# Side-chain replacements in a minibinder for an AsnC-type protein

The starting design is an 86-residue minibinder that lays its fourth strand alongside a strand of its target, an HTH AsnC-type domain-containing protein from Flavobacteriaceae. Every structure and outcome here is computed, with predictions standing in for measured affinities.

Target sequence: MIMVKDDLDWKILELLQENARLPFAHIGRVVGLSPSAVAERVQRLEDTEVITGYTTQVNPAKLGWSLSAFIMMSVNRINFQSFTDALDADAYPEMVECTRVTGKDCLIMKFHVKDSKHLEEVINRLAQHGDPTTLLILNELMKNGAIGRCSH

Starting binder: SKALEIFIEKMKKYLSLESLEQKGNTYVVKFKDENGNLFIFEFREENGILTLQSVIIKTPGKLPDSFQEILKIAHDSATEFAKKLQ

Structure prediction before any mutation:
Amino acid sequence: MIMVKDDLDWKILELLQENARLPFAHIGRVVGLSPSAVAERVQRLEDTEVITGYTTQVNPAKLGWSLSAFIMMSVNRINFQSFTDALDADAYPEMVECTRVTGKDCLIMKFHVKDSKHLEEVINRLAQHGDPTTLLILNELMKNGAIGRCSH
Amino acid sequence: SKALEIFIEKMKKYLSLESLEQKGNTYVVKFKDENGNLFIFEFREENGILTLQSVIIKTPGKLPDSFQEILKIAHDSATEFAKKLQ
């Protein structure tokens, strides 16, 4: 079921994904709507959870988080419960992404840490729940690509 | 190459060499510690310069006490990636 009604909703979504701080008056001038009409459409997109939130992108290295890693982990059913309990207890403030996937390594996580000593500490904490595989991040070639219209 | 040989000899102080594979100018060196942890380094060598392309660490057990020394050896042996391991 598609909660986006028309081309104007799509144009608003495109503009907000490029810059969520655009004033509704600016968006209205681009799409041919009054600011109040833009506001009504944005509220509906929020109420229907097409728009799930807004956030600020931050460069972790500028804040002293100079090392980043993806960590994949194989976790059995019993250890998965202990891992989710640890997440609920905020035991991994270094973690910025956690995705459960199919396959042998069923968790893919992204971490920002200060240095290799901090990375060692994170790996040791994770090892209590499973068998971590750590891939050091050299750079990121793309982040937060826009989500476009799905055909059909 | 001499840079890769120096890297391997330094690592042998802490880890057991499991394999060395070469495809063109790319080398994949795999080490194992006494706890069964696996350290996989990928290097590219051009004109005598060794560039670290990948570090993969598989840890079924406790990390070795020498973990920081191992990462320092990788740092000192490679040009591009080493700045991120400080």

The binder's Ile57 and Thr59 form backbone hydrogen bonds with the target's Thr134 and Pro132. Binder residues Leu63, Phe67, Gln68 and Leu71 meet the target helix that carries Ser116, Glu120 and Ile123, while the binder's third helix covers the target's Leu136 and Leu138. Each variant is built on the best design so far, the incumbent.

## Tyrosine in place of Phe81, leucine in place of Lys84

With these two third-helix replacements, the binder likely ranks alongside the incumbent. Phe81 rests on the target's Leu136, whereas tyrosine finds no lasting contact. Leucine still lies against the target's Leu138 but lacks lysine's hydrogen bond to that residue's backbone. The combined changes seem to cost little, and neither is kept.

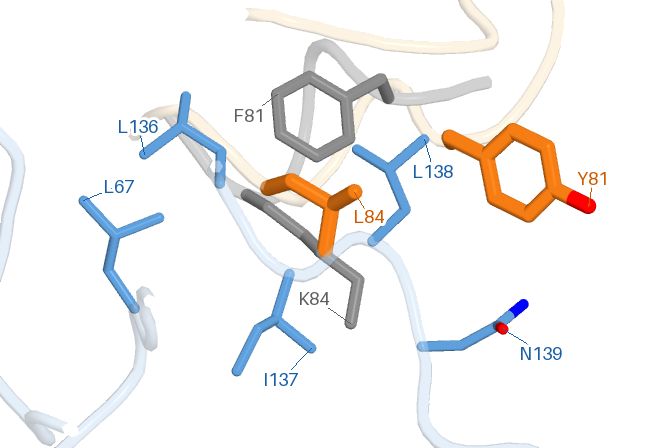
Tyrosine at 81 and leucine at 84, with old side chains gray, new ones orange, and target residues including Leu136 and Leu138 blue. These views use one predicted model apiece and draw its polar contacts as dashes; the text goes by what most predictions agree on, which may be fewer bonds.

## Isoleucine in place of Phe67

Isoleucine here is worth a look, because it impairs predicted binding. Phe67, in the second helix, leans on the target's Glu120, and the variant cannot be placed reliably. A flat ring may cover glutamate's carbon stem better than a shorter, branched side chain can.

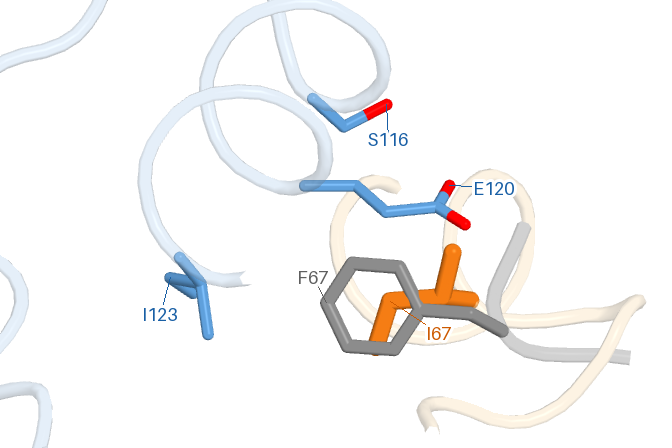
Isoleucine in place of Phe67, with the target's Ser116, Glu120 and Ile123.

## Tyrosine in place of Leu63

The tyrosine variant's modelled binding underperforms the incumbent's. Leu63 reaches from a loop to nestle against the target's Glu120 and Ile123. Tyrosine yields no dependable bound arrangement, perhaps because its long, rigid side chain fits poorly there.

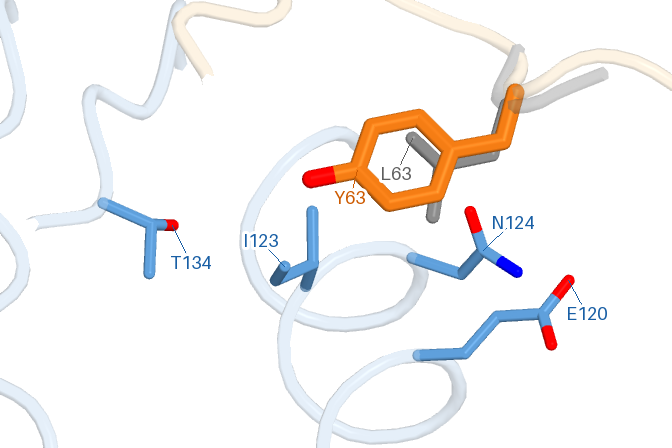
Tyrosine in place of Leu63, overlaid on the earlier pose beside the target's Glu120, Ile123 and Asn124.

## Arginine in place of Gln86

Arginine at the binder's last position is expected to make it neither tighter nor looser. Both side chains only graze the target's Asp115, so the added positive charge produces no salt bridge. Glutamine stays.

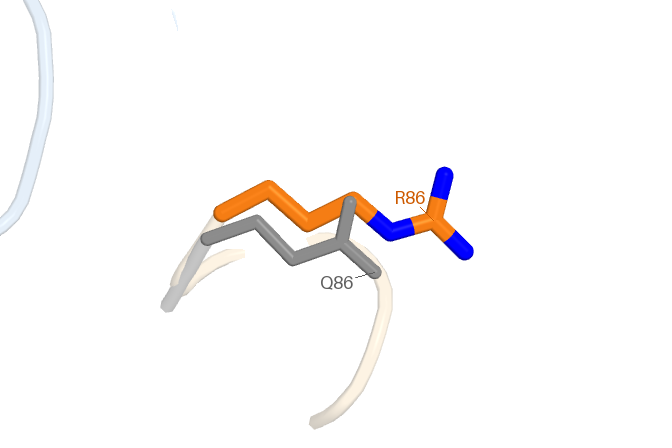
Arginine in place of Gln86, with no target residue near enough to draw.

## Valine in place of Leu63, lysine in place of Leu71

When it comes to this pair, predicted binding gets worse. Leu63 contacts the target's Glu120 and Ile123, and Leu71, in the second helix, contacts its Ser116. The variant's placement is uncertain. Valine's shorter reach or lysine's charge could be responsible, but their effects cannot be separated.

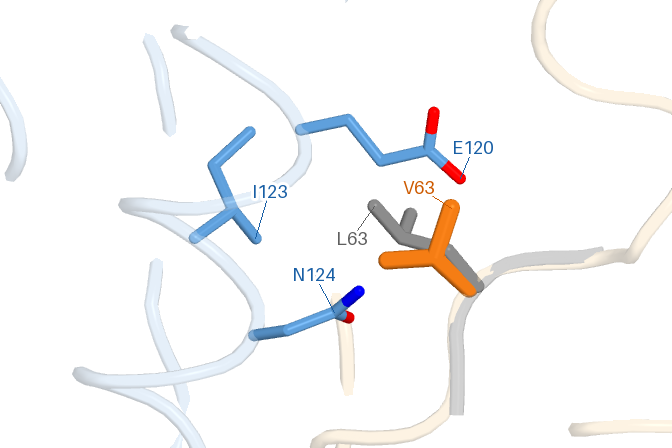
Valine in place of Leu63, overlaid on the earlier pose beside the target's Glu120, Ile123 and Asn124.

## Histidine in place of Val55

With histidine at this fourth-strand position, the binder likely ranks below the incumbent. Valine sits against the target's Leu136, while the variant has no clear docking position. A polar ring is plausibly a poorer partner for leucine than a nonpolar residue that naturally suits strands.

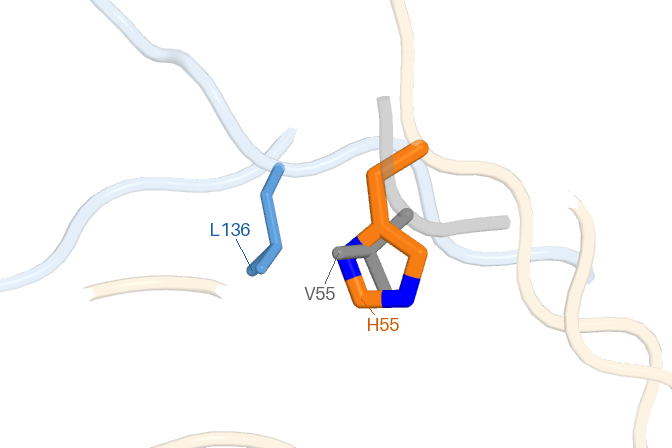
Histidine in place of Val55, with the target's Leu136.

## Glycine in place of Ser54, asparagine in place of Glu80

This pair deserves a look, because it improves predicted binding. Neither Ser54, in the fourth strand, nor Glu80, in the third helix, holds a steady contact with the target. Afterward, glycine just brushes the target's Leu138, and asparagine remains unengaged. These contacts do not explain the gain, and neither replacement can take sole credit. Both carry forward in the new incumbent.

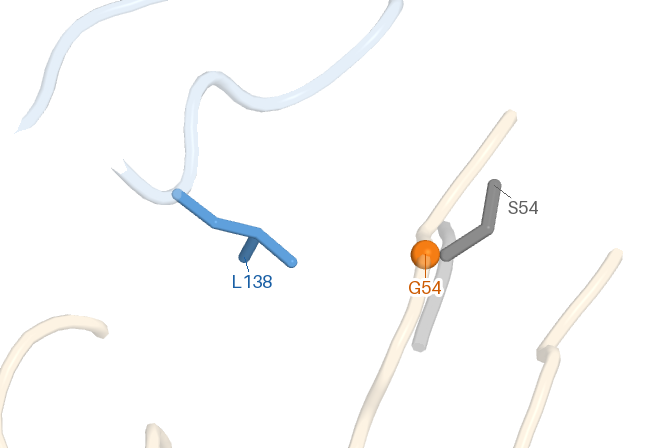
Glycine in place of Ser54, with the target's Leu138.

## Tyrosine in place of Ile56

In modelled binding, this variant underperforms the incumbent. Ile56, also in the fourth strand, only skims the target's Thr133, Thr134 and Leu135, whereas tyrosine settles against Leu135. The closer contact leaves the decline unexplained, a reminder that touching more of the target need not help.

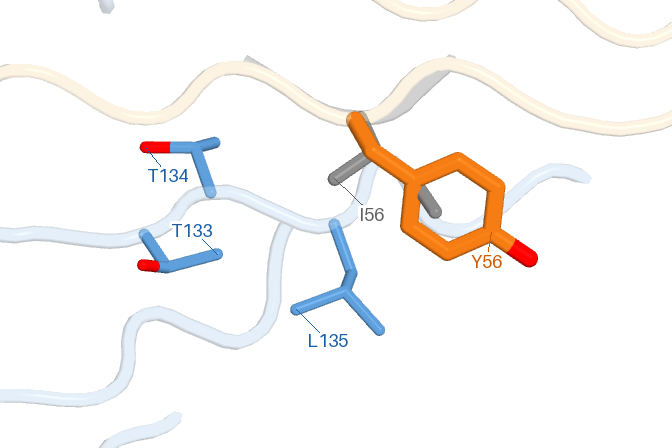
Tyrosine in place of Ile56, with the target's Thr133, Thr134 and Leu135.

## Glutamine in place of Leu63

Glutamine is predicted to make a looser binder. Leucine's packing against the target's Glu120 and Ile123 gives way to glancing contact with Ile123 and Asn124. The binder's Thr59 also loses its packing on Ile123, and its Gln68 loses hydrogen bonds to the target's Ser116. A nonpolar side chain at 63 may therefore help seat the surrounding interface.

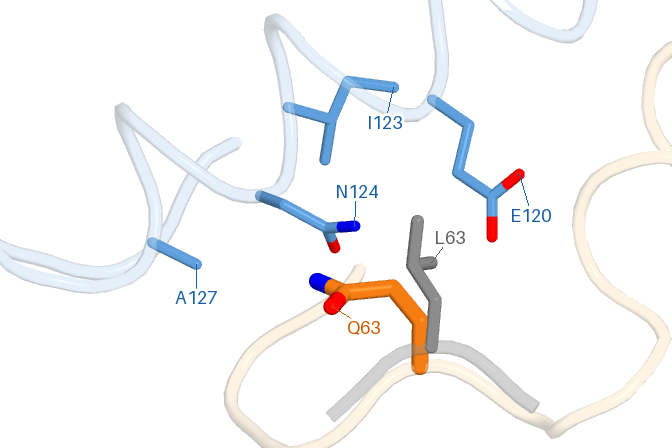
Glutamine in place of Leu63, with the target's Glu120, Ile123, Asn124 and Ala127.

## Histidine in place of Lys58

As for histidine at this fourth-strand position, computed binding stays about where it was. Lysine lies against the target's Thr133, and histidine hydrogen-bonds to it. Elsewhere, the binder's Gln68 gains a hydrogen bond to the backbone of the target's Lys117, while its Thr59 slips off the target's Ile123. These changes may offset one another, and lysine is retained.

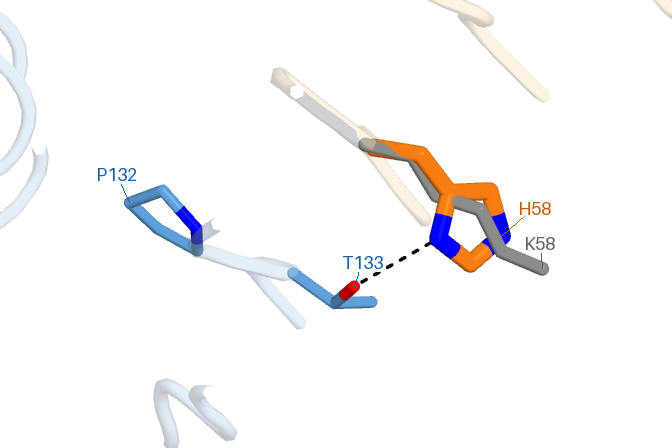
Histidine in place of Lys58, with the target's Pro132 and Thr133.

## Arginine in place of Thr59

With arginine in this loop position, the binder likely ranks below the incumbent. Threonine tucks against the target's Ile123 and hydrogen-bonds to the backbone of its Pro132. No trustworthy complex emerges with arginine, which may be too long for this close approach.

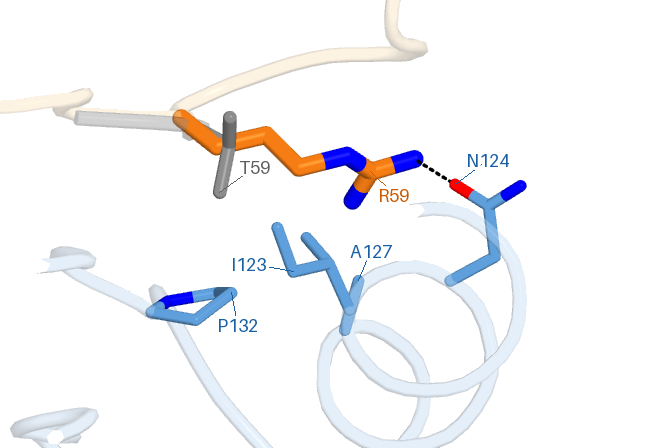
Arginine in place of Thr59, with the target's Ile123, Asn124, Ala127 and Pro132.

## Alanine in place of Val55, leucine in place of Ile56

These strand replacements are worth a look, because they severely impair predicted binding. In the incumbent, Val55 meets the target's Leu136 through both packing and a backbone hydrogen bond, while Ile56 makes only faint contact. The variant's position is unresolved. Alanine offers less nonpolar surface, and both new residues favor strands less than the old ones, so either could contribute.

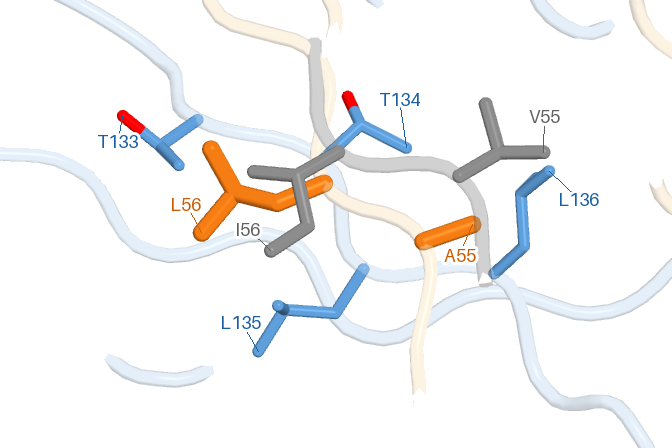
Alanine at 55 and leucine at 56, with the target's Thr133 through Leu136.

## Arginine in place of Phe67

The arginine variant's modelled binding falls far short of the incumbent's. Phe67 lies against the target's Glu120, so a positive charge might seem a natural match, yet no reliable bound structure results. Together with the isoleucine variant, this suggests that the ring's shape matters more here than a chance at charge pairing.

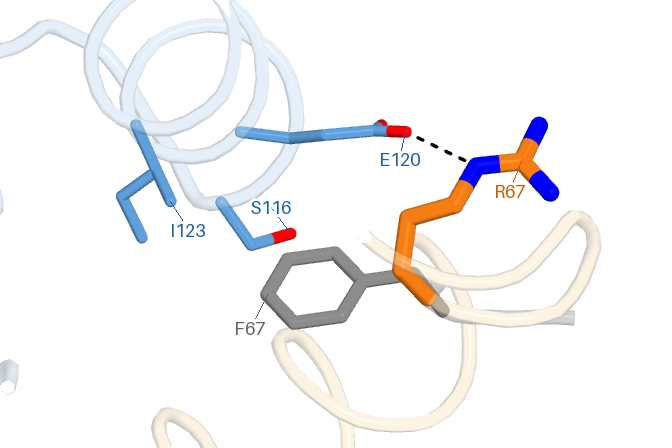
Arginine in place of Phe67, with the target's Ser116, Glu120 and Ile123.

## Phenylalanine in place of Leu63

Phenylalanine is expected to make the binder looser than the incumbent. Leucine fits against the target's Glu120 and Ile123, but the variant's contacts are too uncertain to read. Since phenylalanine is also nonpolar, size and shape probably matter here as well as greasiness.

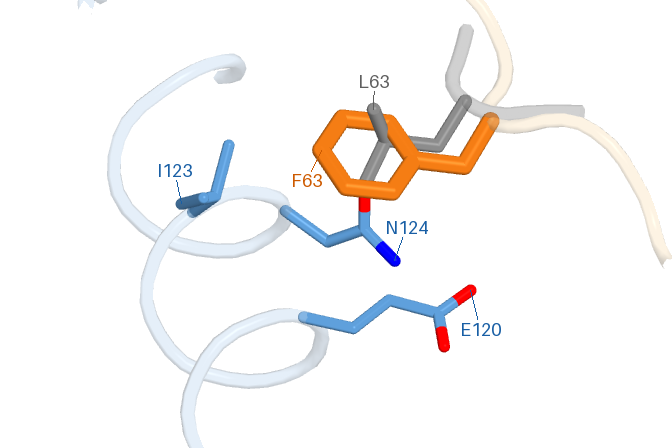
Phenylalanine in place of Leu63, with the target's Glu120, Ile123 and Asn124.

## Lysine in place of Pro60

When it comes to lysine in this loop, predicted binding gets better. Proline scarcely reaches the target's Asp131, whereas lysine forms a salt bridge with it. The binder's neighboring Thr59 also gains packing against the target's Pro132. The charge pair is a plausible cause, possibly helped by a less constrained backbone. This variant becomes the incumbent.

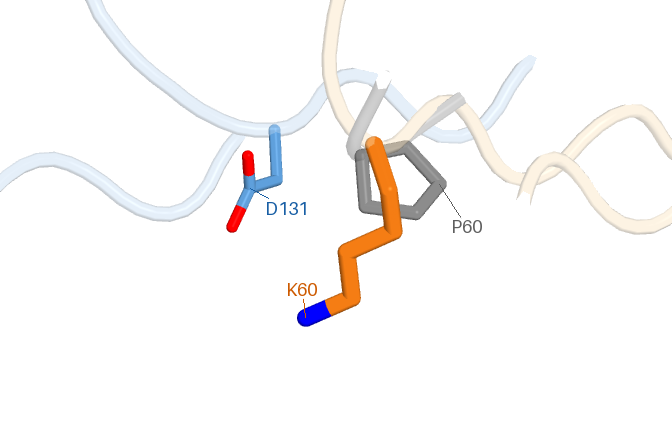
Lysine in place of Pro60, with the target's Asp131.

## Phenylalanine in place of Leu71

With phenylalanine at this second-helix position, the binder likely ranks far above the incumbent. In that design, Leu71 makes only slight contact with the target's Ser116. The larger ring presses against both Ser116 and the target's Leu67, apparently covering nonpolar surface that leucine leaves unused. The replacement is kept.

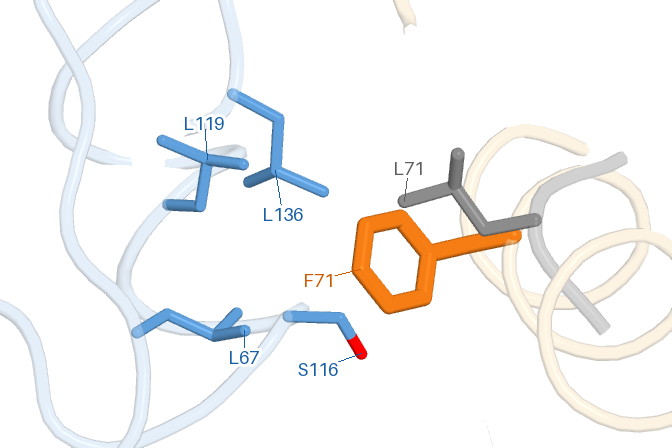
Phenylalanine in place of Leu71, with the target's Leu67, Ser116, Leu119 and Leu136.

## What this target wants from a binder

The best design carries Gly54, Lys60, Phe71 and Asn80. Its interface is confidently modelled, and its predicted binding is far better than the starting design's.

Final binder: SKALEIFIEKMKKYLSLESLEQKGNTYVVKFKDENGNLFIFEFREENGILTLQGVIIKTKGKLPDSFQEIFKIAHDSATNFAKKLQ

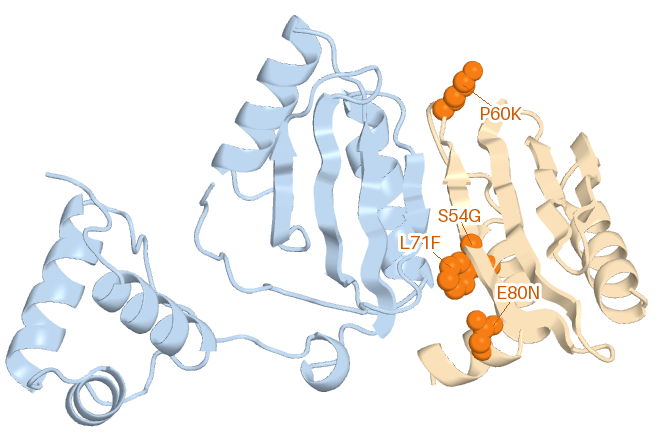
The final complex, with the target pale blue, the binder pale orange, and side chains that differ from the start as orange spheres.

The predictions favor a binder that pairs backbones with the target, joining its Val55, Ile57 and Thr59 to the target's Leu136, Thr134 and Pro132. Against the target helix, they favor leucine at binder position 63 and phenylalanine at 67, with Gln68 supplying hydrogen bonds to the target's Ser116 and Glu120. The gains traceable to single replacements come from a positive side chain at 60, facing the target's Asp131, and especially an aromatic ring at 71, reaching the target's Leu67. The binder's Gly54 and Asn80 are supported only as a pair, and positions 58, 81, 84 and 86 tolerate the replacements tried.

The same predictions argue against aromatic or polar side chains at binder position 63, isoleucine or arginine at 67, and arginine at 59. Along the pairing strand, they favor keeping compact, branched Val55 and Ile56 over introducing a ring at either position or trading the two for alanine and leucine.